# Redesigning a minibinder for glutamyl-tRNA amidotransferase

The target is glutamyl-tRNA amidotransferase from Pseudomonas syringae.

Target sequence: MERRKVPASSIAKYKNKLPDQLLKYWADHGWTGYADGLFWTVNPQDYESIISNWIPNTELDQTEKYHVIARGAFGVLYVWGEKGGHCLNISSYAGRYYSFANPFTGEKLGLGAQVFFSSLNPAYNDLSDLFKPALEKLGPLKSDEMYGFVPALALGGPMELKNLQKVKAIEHLYPRHKPHLAKNEDGV

Starting binder: MSKEILIKLFQLKQELVKKLLAADSKAESDKIFADFLKKKFKVIKSGNPTLEITDENLEEYIMEKAIQ

Folding the sequences together gives this model.
């Protein structure tokens, strides 16, 4: 599995923006893929433009800054609010993003990071059981790749293995249409 | 993954959250996490009985401890 060393400059950039527990994880493990590339920790700096295209001038943007801390193989983005912790997900292939409450805030933000990683469910990132077939057909993902639908689902492409390609993640994560907020109830 | 397994995992997460919000120390939180991860692994294995323990499954557990 590809593992990238996190530079000291990146740890410094996110000090006081992300919890020390997450930054220690970066220092100890790097940015890497898990479960054969089903889930990836990422450099949030690479996703700043993507965030600004998904939630520009929204109610969410007015209350705090947001950072992508992780990505699934099919382009689910896990988003960390500086105040709210893990409180937002983007389902890029669906054209939707979801906001939800997180009880681990303030002094408990670090505990929230531990909950985030310990409670990961492989099903959250496996789209209709397509991951294993995609891995077999298309091969393993690198840290800058994802399995993307070409043509996109929003353009009428089918949600099927034959419509998947290995693509550069950053190029495919921008919204195709105006993003749609779908709110979830409280709970982590 | 079956609906039954997903419900069990969700219930385990809700239990984890409740216990952690009530915990008063790092040592208490560490024990709560360790217990949760054991239960989570058993639930996942019950839904996939051919699942073997791999470096990735073990690494996920160790990763959570290392963040602490």
């Amino acid at each position: 599995m590809e593992r990238r060393k996190v530079p000291a400059s990146s740890i410094a950039k996110y000090k006081n923006k992300l919890p020390d527990q997450l930054l220690k994880y970066w220092a100890d493990h790097g940015w890497t893929g898990y479960a054969d590339g089903l889930f990836w920790t990422v450099n949030p700096q690479d996703y700043e433009s993507i965030i600004s295209n998904w939630i520009p001038n929204t109610e969410l943007d007015q209350t705090e800054k947001y950072h992508v801390i992780a990505r699934g193989a099919f382009g689910v983005l896990y988003v960390w609010g500086e105040k709210g912790g893990h409180c937002l997900n983007i389902s890029s292939y669906a054209g939707r993003y979801y906001s939800f409450a997180n009880p681990f805030t303030g002094e408990k933000l670090g505990l929230g990071a531990q909950v985030f990683f310990s409670s990961l469910n492989p099903a959250y990132n496996d789209l209709s059981d397509l991951f294993k077939p995609a891995l077999e057909k298309l091969g393993p993902l690198k840290s800058d790749e994802m399995y993307g639908f070409v043509p996109a689902l929003a353009l009428g492409g089918p949600m099927e293995l034959k419509n998947l390609q290995k693509v550069k993640a950053i190029e495919h994560l921008y919204p195709r249409h105006k993003p749609h907020l779908a709110k979830n109830e409280d709970g982590v | 993954m079956s609906k039954e397994i997903l419900i069990k995992l969700f219930q385990l997460k809700q239990e984890l959250v409740k216990k952690l919000l009530a915990a008063d120390s790092k040592a208490e939180s560490d024990k709560i996490f360790a217990d949760f991860l054991k239960k989570k692994f058993k639930v996942i294995k019950s839904g996939n009985p051919t699942l073997e323990i791999t470096d990735e499954n073990l690494e996920e557990y160790i990763m959570e401890k290392a963040i602490q």

All structures and binding effects described here are computed predictions, and none has been measured.

## Helices 2 and 3 and the binder's tail

Should Gln68Glu be considered a gain-of-binding change?

Prediction: No, binding is neutral. The binder's last residue grazes target Lys24 and Gln114 as glutamine, and Gln21 and Gln114 as glutamate in a shifted pose. The starting binder remains the running best.

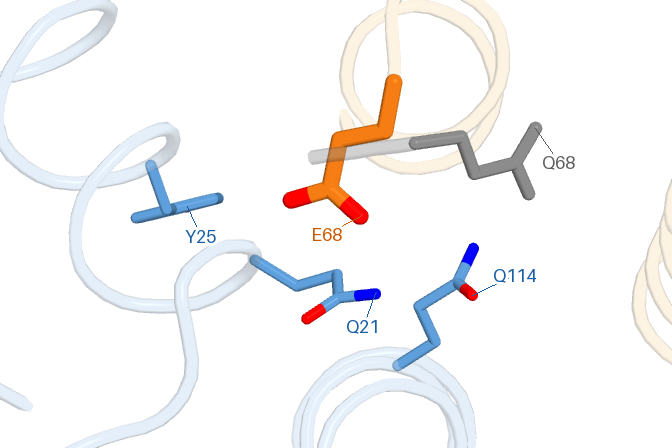
Gln68Glu, with the old side chain in gray, the new one in orange, and target Gln21, Tyr25 and Gln114 in blue. Dashes in these pictures mark polar contacts in a single prediction; some don't hold up in repeat predictions, and the text doesn't count them.

Would Lys40Arg/Glu64Tyr be a gain or a loss for binding?

Prediction: Neither one. Binder Lys40 hydrogen-bonds to the backbone of target Ser118 and Leu120, while arginine keeps only the Leu120 bond. Position 64 makes no lasting contact either way, and binder Ile67 picks up target Gln114.

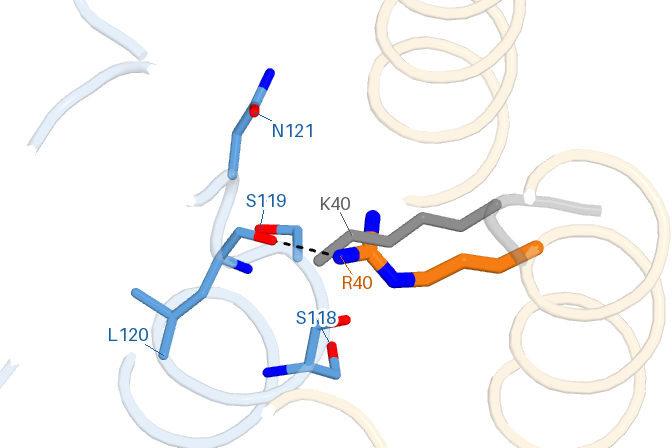
Lys40Arg with target Ser118, Ser119, Leu120 and Asn121.

Does Phe36Leu/Glu59Arg improve, impair or maintain binding?

Prediction: Likely impairs it, severely. Binder Phe36 normally rests against target Ser118 and Ser119, while Glu59 has no stable partner. The altered binder cannot be placed reliably, so blaming the lost ring is only an inference.

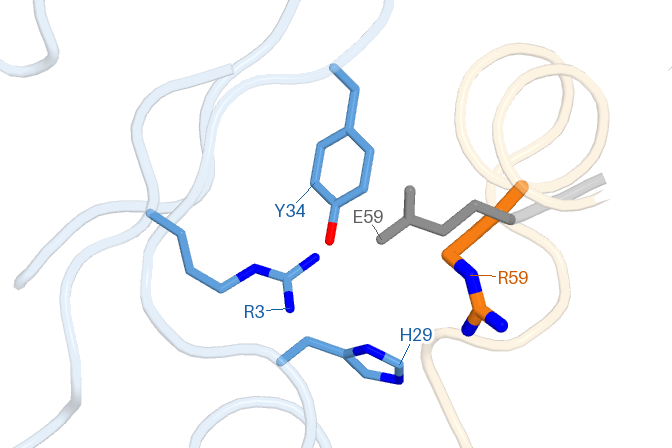
Glu59Arg with target Arg3, His29 and Tyr34.

## Around target Leu111

Does Leu20Ser impair binding to the target?

Prediction: No, binding is left intact. On binder helix 1, Leu20 touches target Phe104 and Leu111. The small, polar serine retains only Leu111, which suggests that reaching Phe104 from here is dispensable.

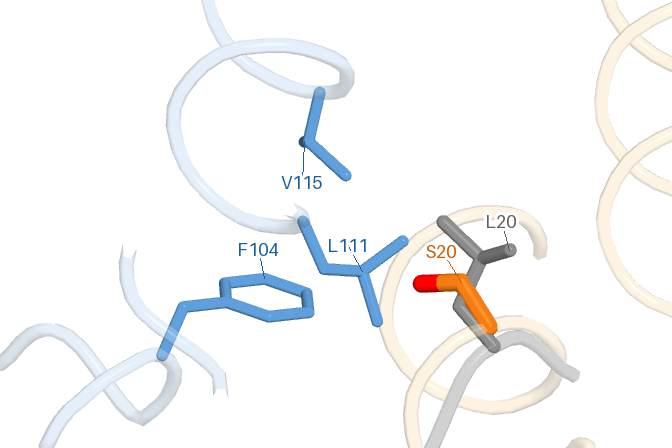
Leu20Ser with target Phe104, Leu111 and Val115.

What does Phe33Val/Glu60Asp do to affinity?

Prediction: Lowers it. Binder Phe33 spans target Leu111, Gln114, Val115 and Ser118, whereas valine only brushes Ser118, and the pose moves. Position 60, previously unengaged, now puts a negative charge near target Asp36. Lost packing and repulsion may both contribute.

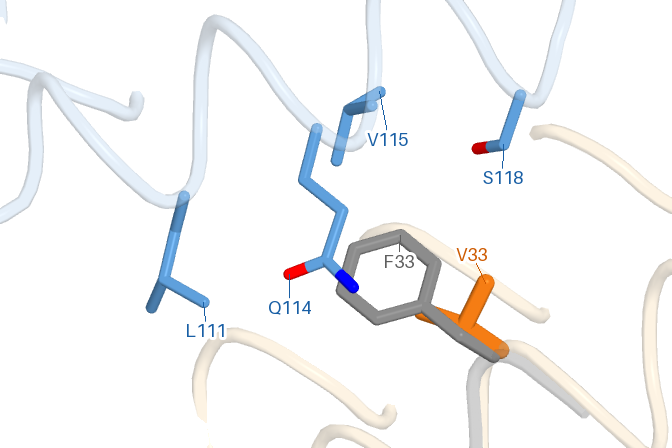
Phe33Val with target Leu111, Gln114, Val115 and Ser118.

## Along target Ser118 to Ala123

Should Ala66Ser count as a gain-of-binding change?

Prediction: No, the effect is neutral. The binder shifts, and position 66 trades glancing contact with target Lys24 and His29 for equally faint contact with Leu120, Asn121 and Pro122. Binder Met1 moves from target Ala123 to Pro122, and binder Phe33 loses target Ser118.

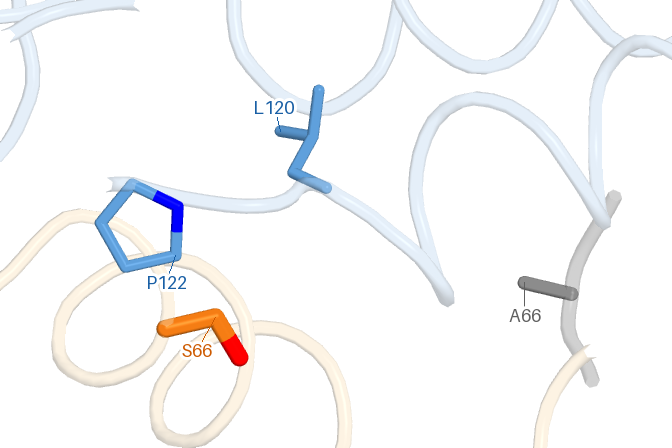
Ala66Ser with target Leu120 and Pro122, the old binder overlaid on the new pose.

Would Leu6Val/Glu59Ser be a gain or a loss?

Prediction: Neither. Binder Leu6 skims target Asn121 and Ala123, and valine settles against Ala123 as binder Met1 moves to target Pro122. Binder Leu9 and Ile67 gain target Asn121 and Gln114 respectively, while position 59 stays unengaged. The added contacts bring no evident benefit.

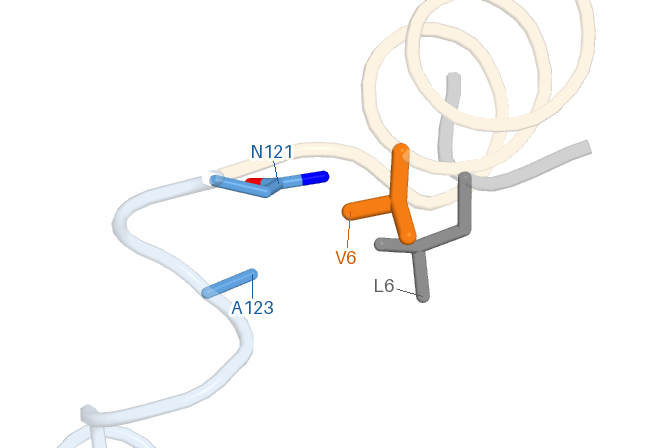
Leu6Val with target Asn121 and Ala123.

Is Phe36Trp expected to improve, impair or maintain binding?

Prediction: Likely impairs it. The larger ring still lies on target Ser118 and Ser119, but the binder repositions. Its Met1, Phe33 and Lys40 lose target Ala123, Ser118 and Leu120 respectively. New hydrogen bonds from the backbone of binder Leu20 and Ala23 to target Lys108 apparently cannot compensate.

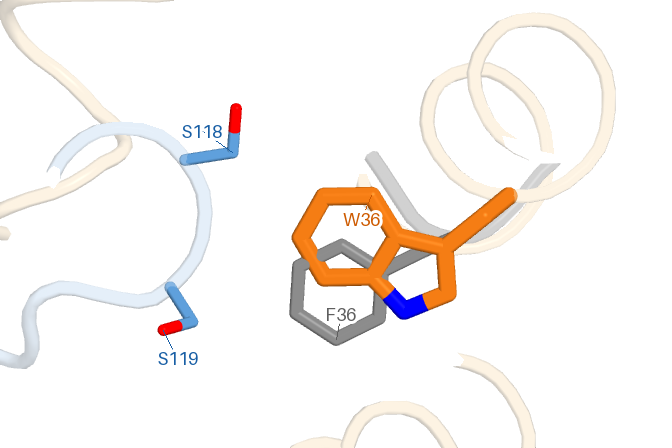
Phe36Trp with target Ser118 and Ser119.

Does Leu6Phe/Val17Leu impair binding?

Prediction: Yes, binding is greatly impaired. Phe6 lies against target Asn121, Ala123 and Tyr124, where leucine made little contact, while position 17 keeps target Phe104 but loses Val188. The pose shifts, adding contacts for binder Met1, Ala66 and Ile67. Extra bulk may unsettle helix 1, but the contacts alone do not explain so large a drop.

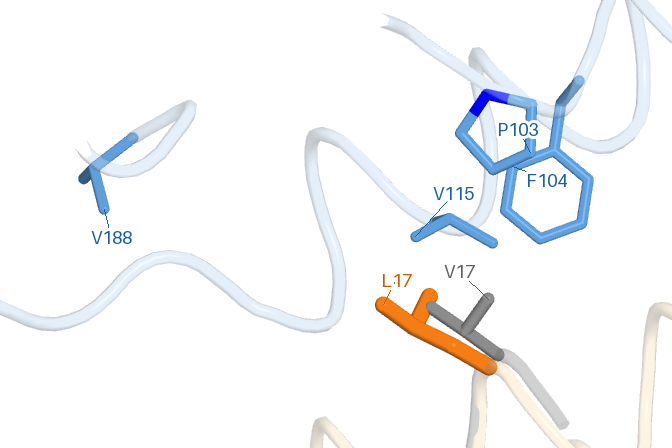
Val17Leu with target Pro103, Phe104, Val115 and Val188.

What does Lys40Gln do to affinity for the target?

Prediction: Lowers it. In a shifted pose, glutamine keeps the hydrogen bond to the target backbone at Ser118 and loses the one at Leu120. Since the earlier arginine design is tolerated, positive charge or the reach to Leu120 may be what matters.

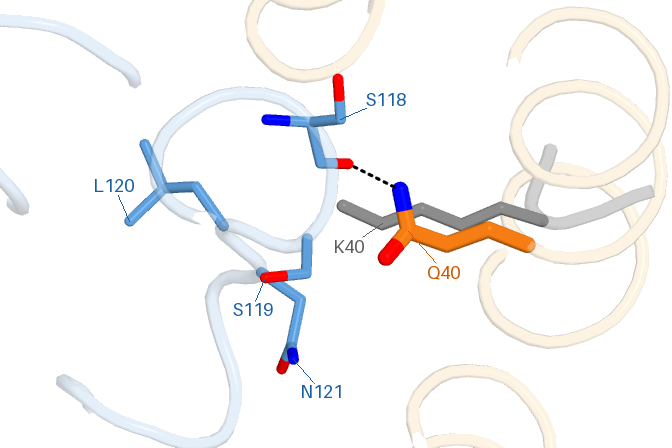
Lys40Gln with target Ser118, Ser119, Leu120 and Asn121.

## Target Tyr34 and the face of binder helix 2

Should Met63Leu be considered a gain-of-binding change?

Prediction: No, binding is about the same. Binder Met63 leans on target Tyr34, and leucine finds no consistent partner, so that contact seems to contribute little.

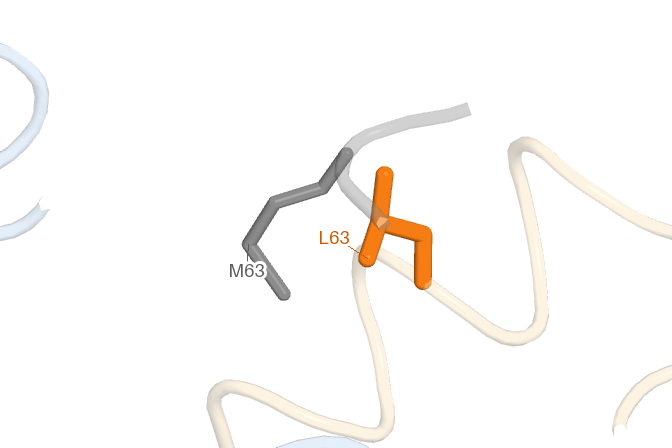
Met63Leu, with the old binder overlaid on the new pose.

Would Ser29Asn be a gain or a loss for binding?

Prediction: A gain. On binder helix 2, Ser29 hardly reaches target Leu111, while the longer asparagine sits against it and the pose adjusts. It plausibly fills space beside binder Phe33. This design becomes the running best, and Asn29 is carried forward.

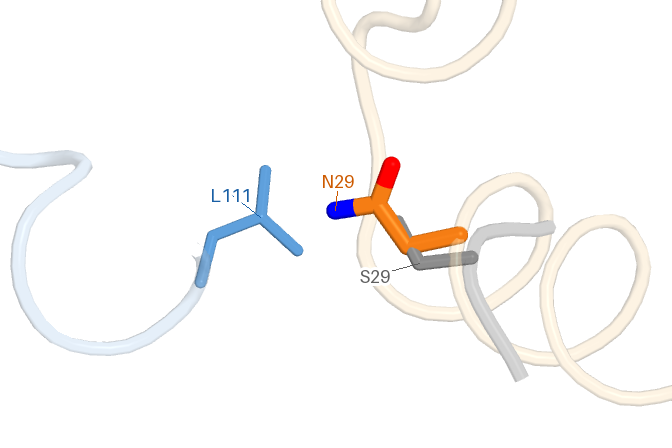
Ser29Asn with target Leu111.

Does Phe36Gln/Glu59Tyr improve, impair or maintain binding?

Prediction: Likely impairs it, by a wide margin. Gln36 gives up the ring's packing against target Ser118 and Ser119. Position 59 remains without a partner, though binder Ile67 gains target Leu120. Along with the leucine and tryptophan designs, this suggests that position 36 needs phenylalanine's particular size and shape.

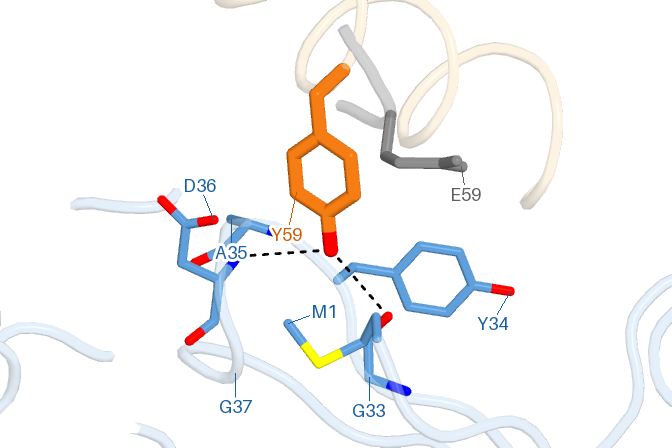
Glu59Tyr with target Tyr34, Ala35 and Asp36, the old binder overlaid on the new pose.

Does Phe33Gln/Lys40Trp impair binding?

Prediction: Yes, severely. Gln33 replaces broad aromatic packing with a hydrogen bond to target Gln114. Trp40 touches target Ser119 and bonds to the Leu120 backbone, but lacks lysine's charge and Ser118 bond. The pose moves, and either change could be responsible.

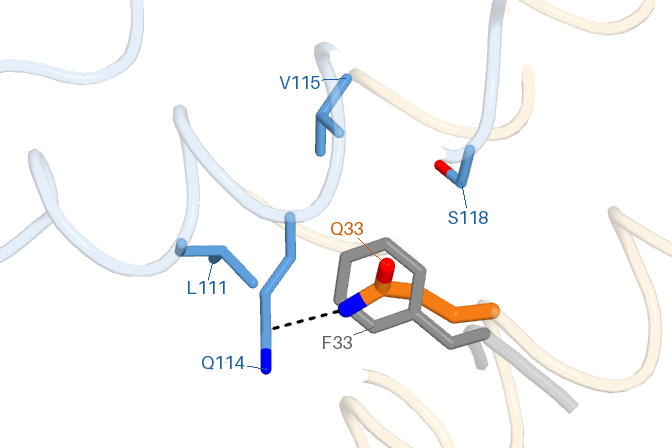
Phe33Gln with target Leu111, Gln114, Val115 and Ser118.

## Binder helix 3 and its surroundings

What does Ile7Lys/Glu59Asp do to affinity?

Prediction: Raises it greatly. Position 7 has no lasting target contact before or after. Unlike the unengaged Glu59, Asp59 hydrogen-bonds to target Gln21, Tyr25 and Gln114 and nestles against Tyr25. Binder Ile62 also gains target Phe117 and Ser118, and binder Met63 gains target Tyr25.

The shorter acidic side chain may let helix 3 seat more closely, although neither change is tested alone. Both join Asn29 in the running best.

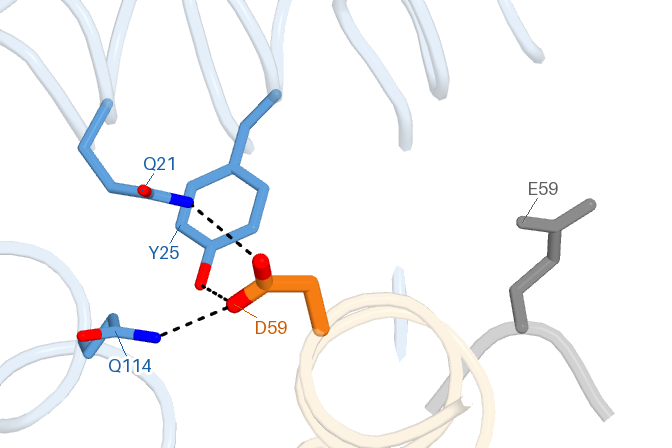
Glu59Asp with target Gln21, Tyr25 and Gln114, the old binder overlaid on the new pose.

Should Lys3Ile/Glu60Asp count as a gain-of-binding design?

Prediction: No, binding is neutral. Position 3 forms no stable contact either way. Binder Glu60 only grazes target His29, whereas aspartate presses against it and forms a hydrogen bond. Repulsion from nearby target Asp28 may cancel the benefit.

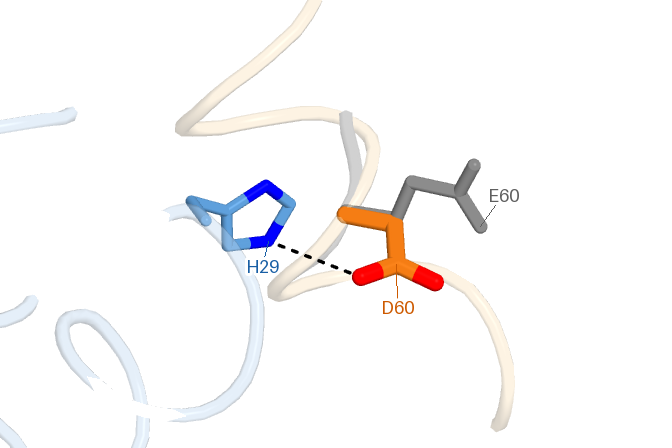
Glu60Asp with target His29.

Would Lys45Gly/Glu60Asp be a gain or a loss?

Prediction: Neither one. Asp60 again bonds to target His29 while approaching Asp28, consistent with the same trade-off. Binder position 45 has no steady partner as lysine or glycine, and the running best stands.

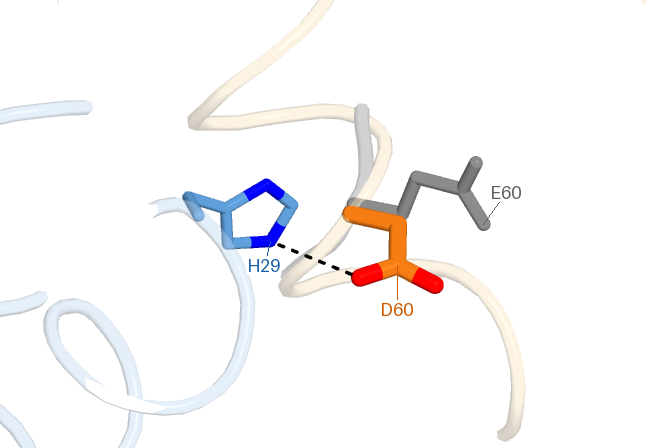
Glu60Asp shown beside target His29.

## What this target wants from a binder

The best design overall is Ile7Lys/Ser29Asn/Glu59Asp. It is predicted to bind far better than the starting binder, with a confidently modelled interface.

Final binder: MSKEILKKLFQLKQELVKKLLAADSKAENDKIFADFLKKKFKVIKSGNPTLEITDENLDEYIMEKAIQ

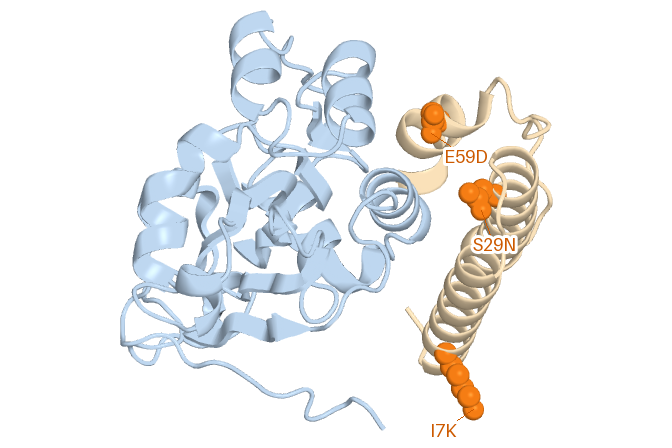
The final complex, with the target in pale blue, the binder in pale orange and the changed side chains as orange spheres.

The predictions favor an interface centered on binder helix 2. Phe33 covers the target helix from Leu111 to Ser118, and Phe36 lies over target Ser118 and Ser119. Position 40 suits a long, positively charged hydrogen-bond donor that reaches the target backbone, and position 29 does better with asparagine than serine against target Leu111.

On helix 3, the favored design has a short acidic side chain, Asp59, bonding to target Gln21, Tyr25 and Gln114. The binder's hydrophobic Ile62, Met63 and Ile67 gather around target Phe117, and its Glu64 forms a salt bridge with target Arg3. On helix 1, Val17, Leu20 and Leu21 cover target Phe104, though position 20 tolerates serine.

The predictions argue against tryptophan at binder position 36, glutamine at 40, and enlarging 6 and 17 together. Smaller or polar replacements for Phe33 and Phe36 also look costly, though that evidence comes from paired changes. Aspartate at 60 lands near acidic target residues and appears in no design with a predicted gain.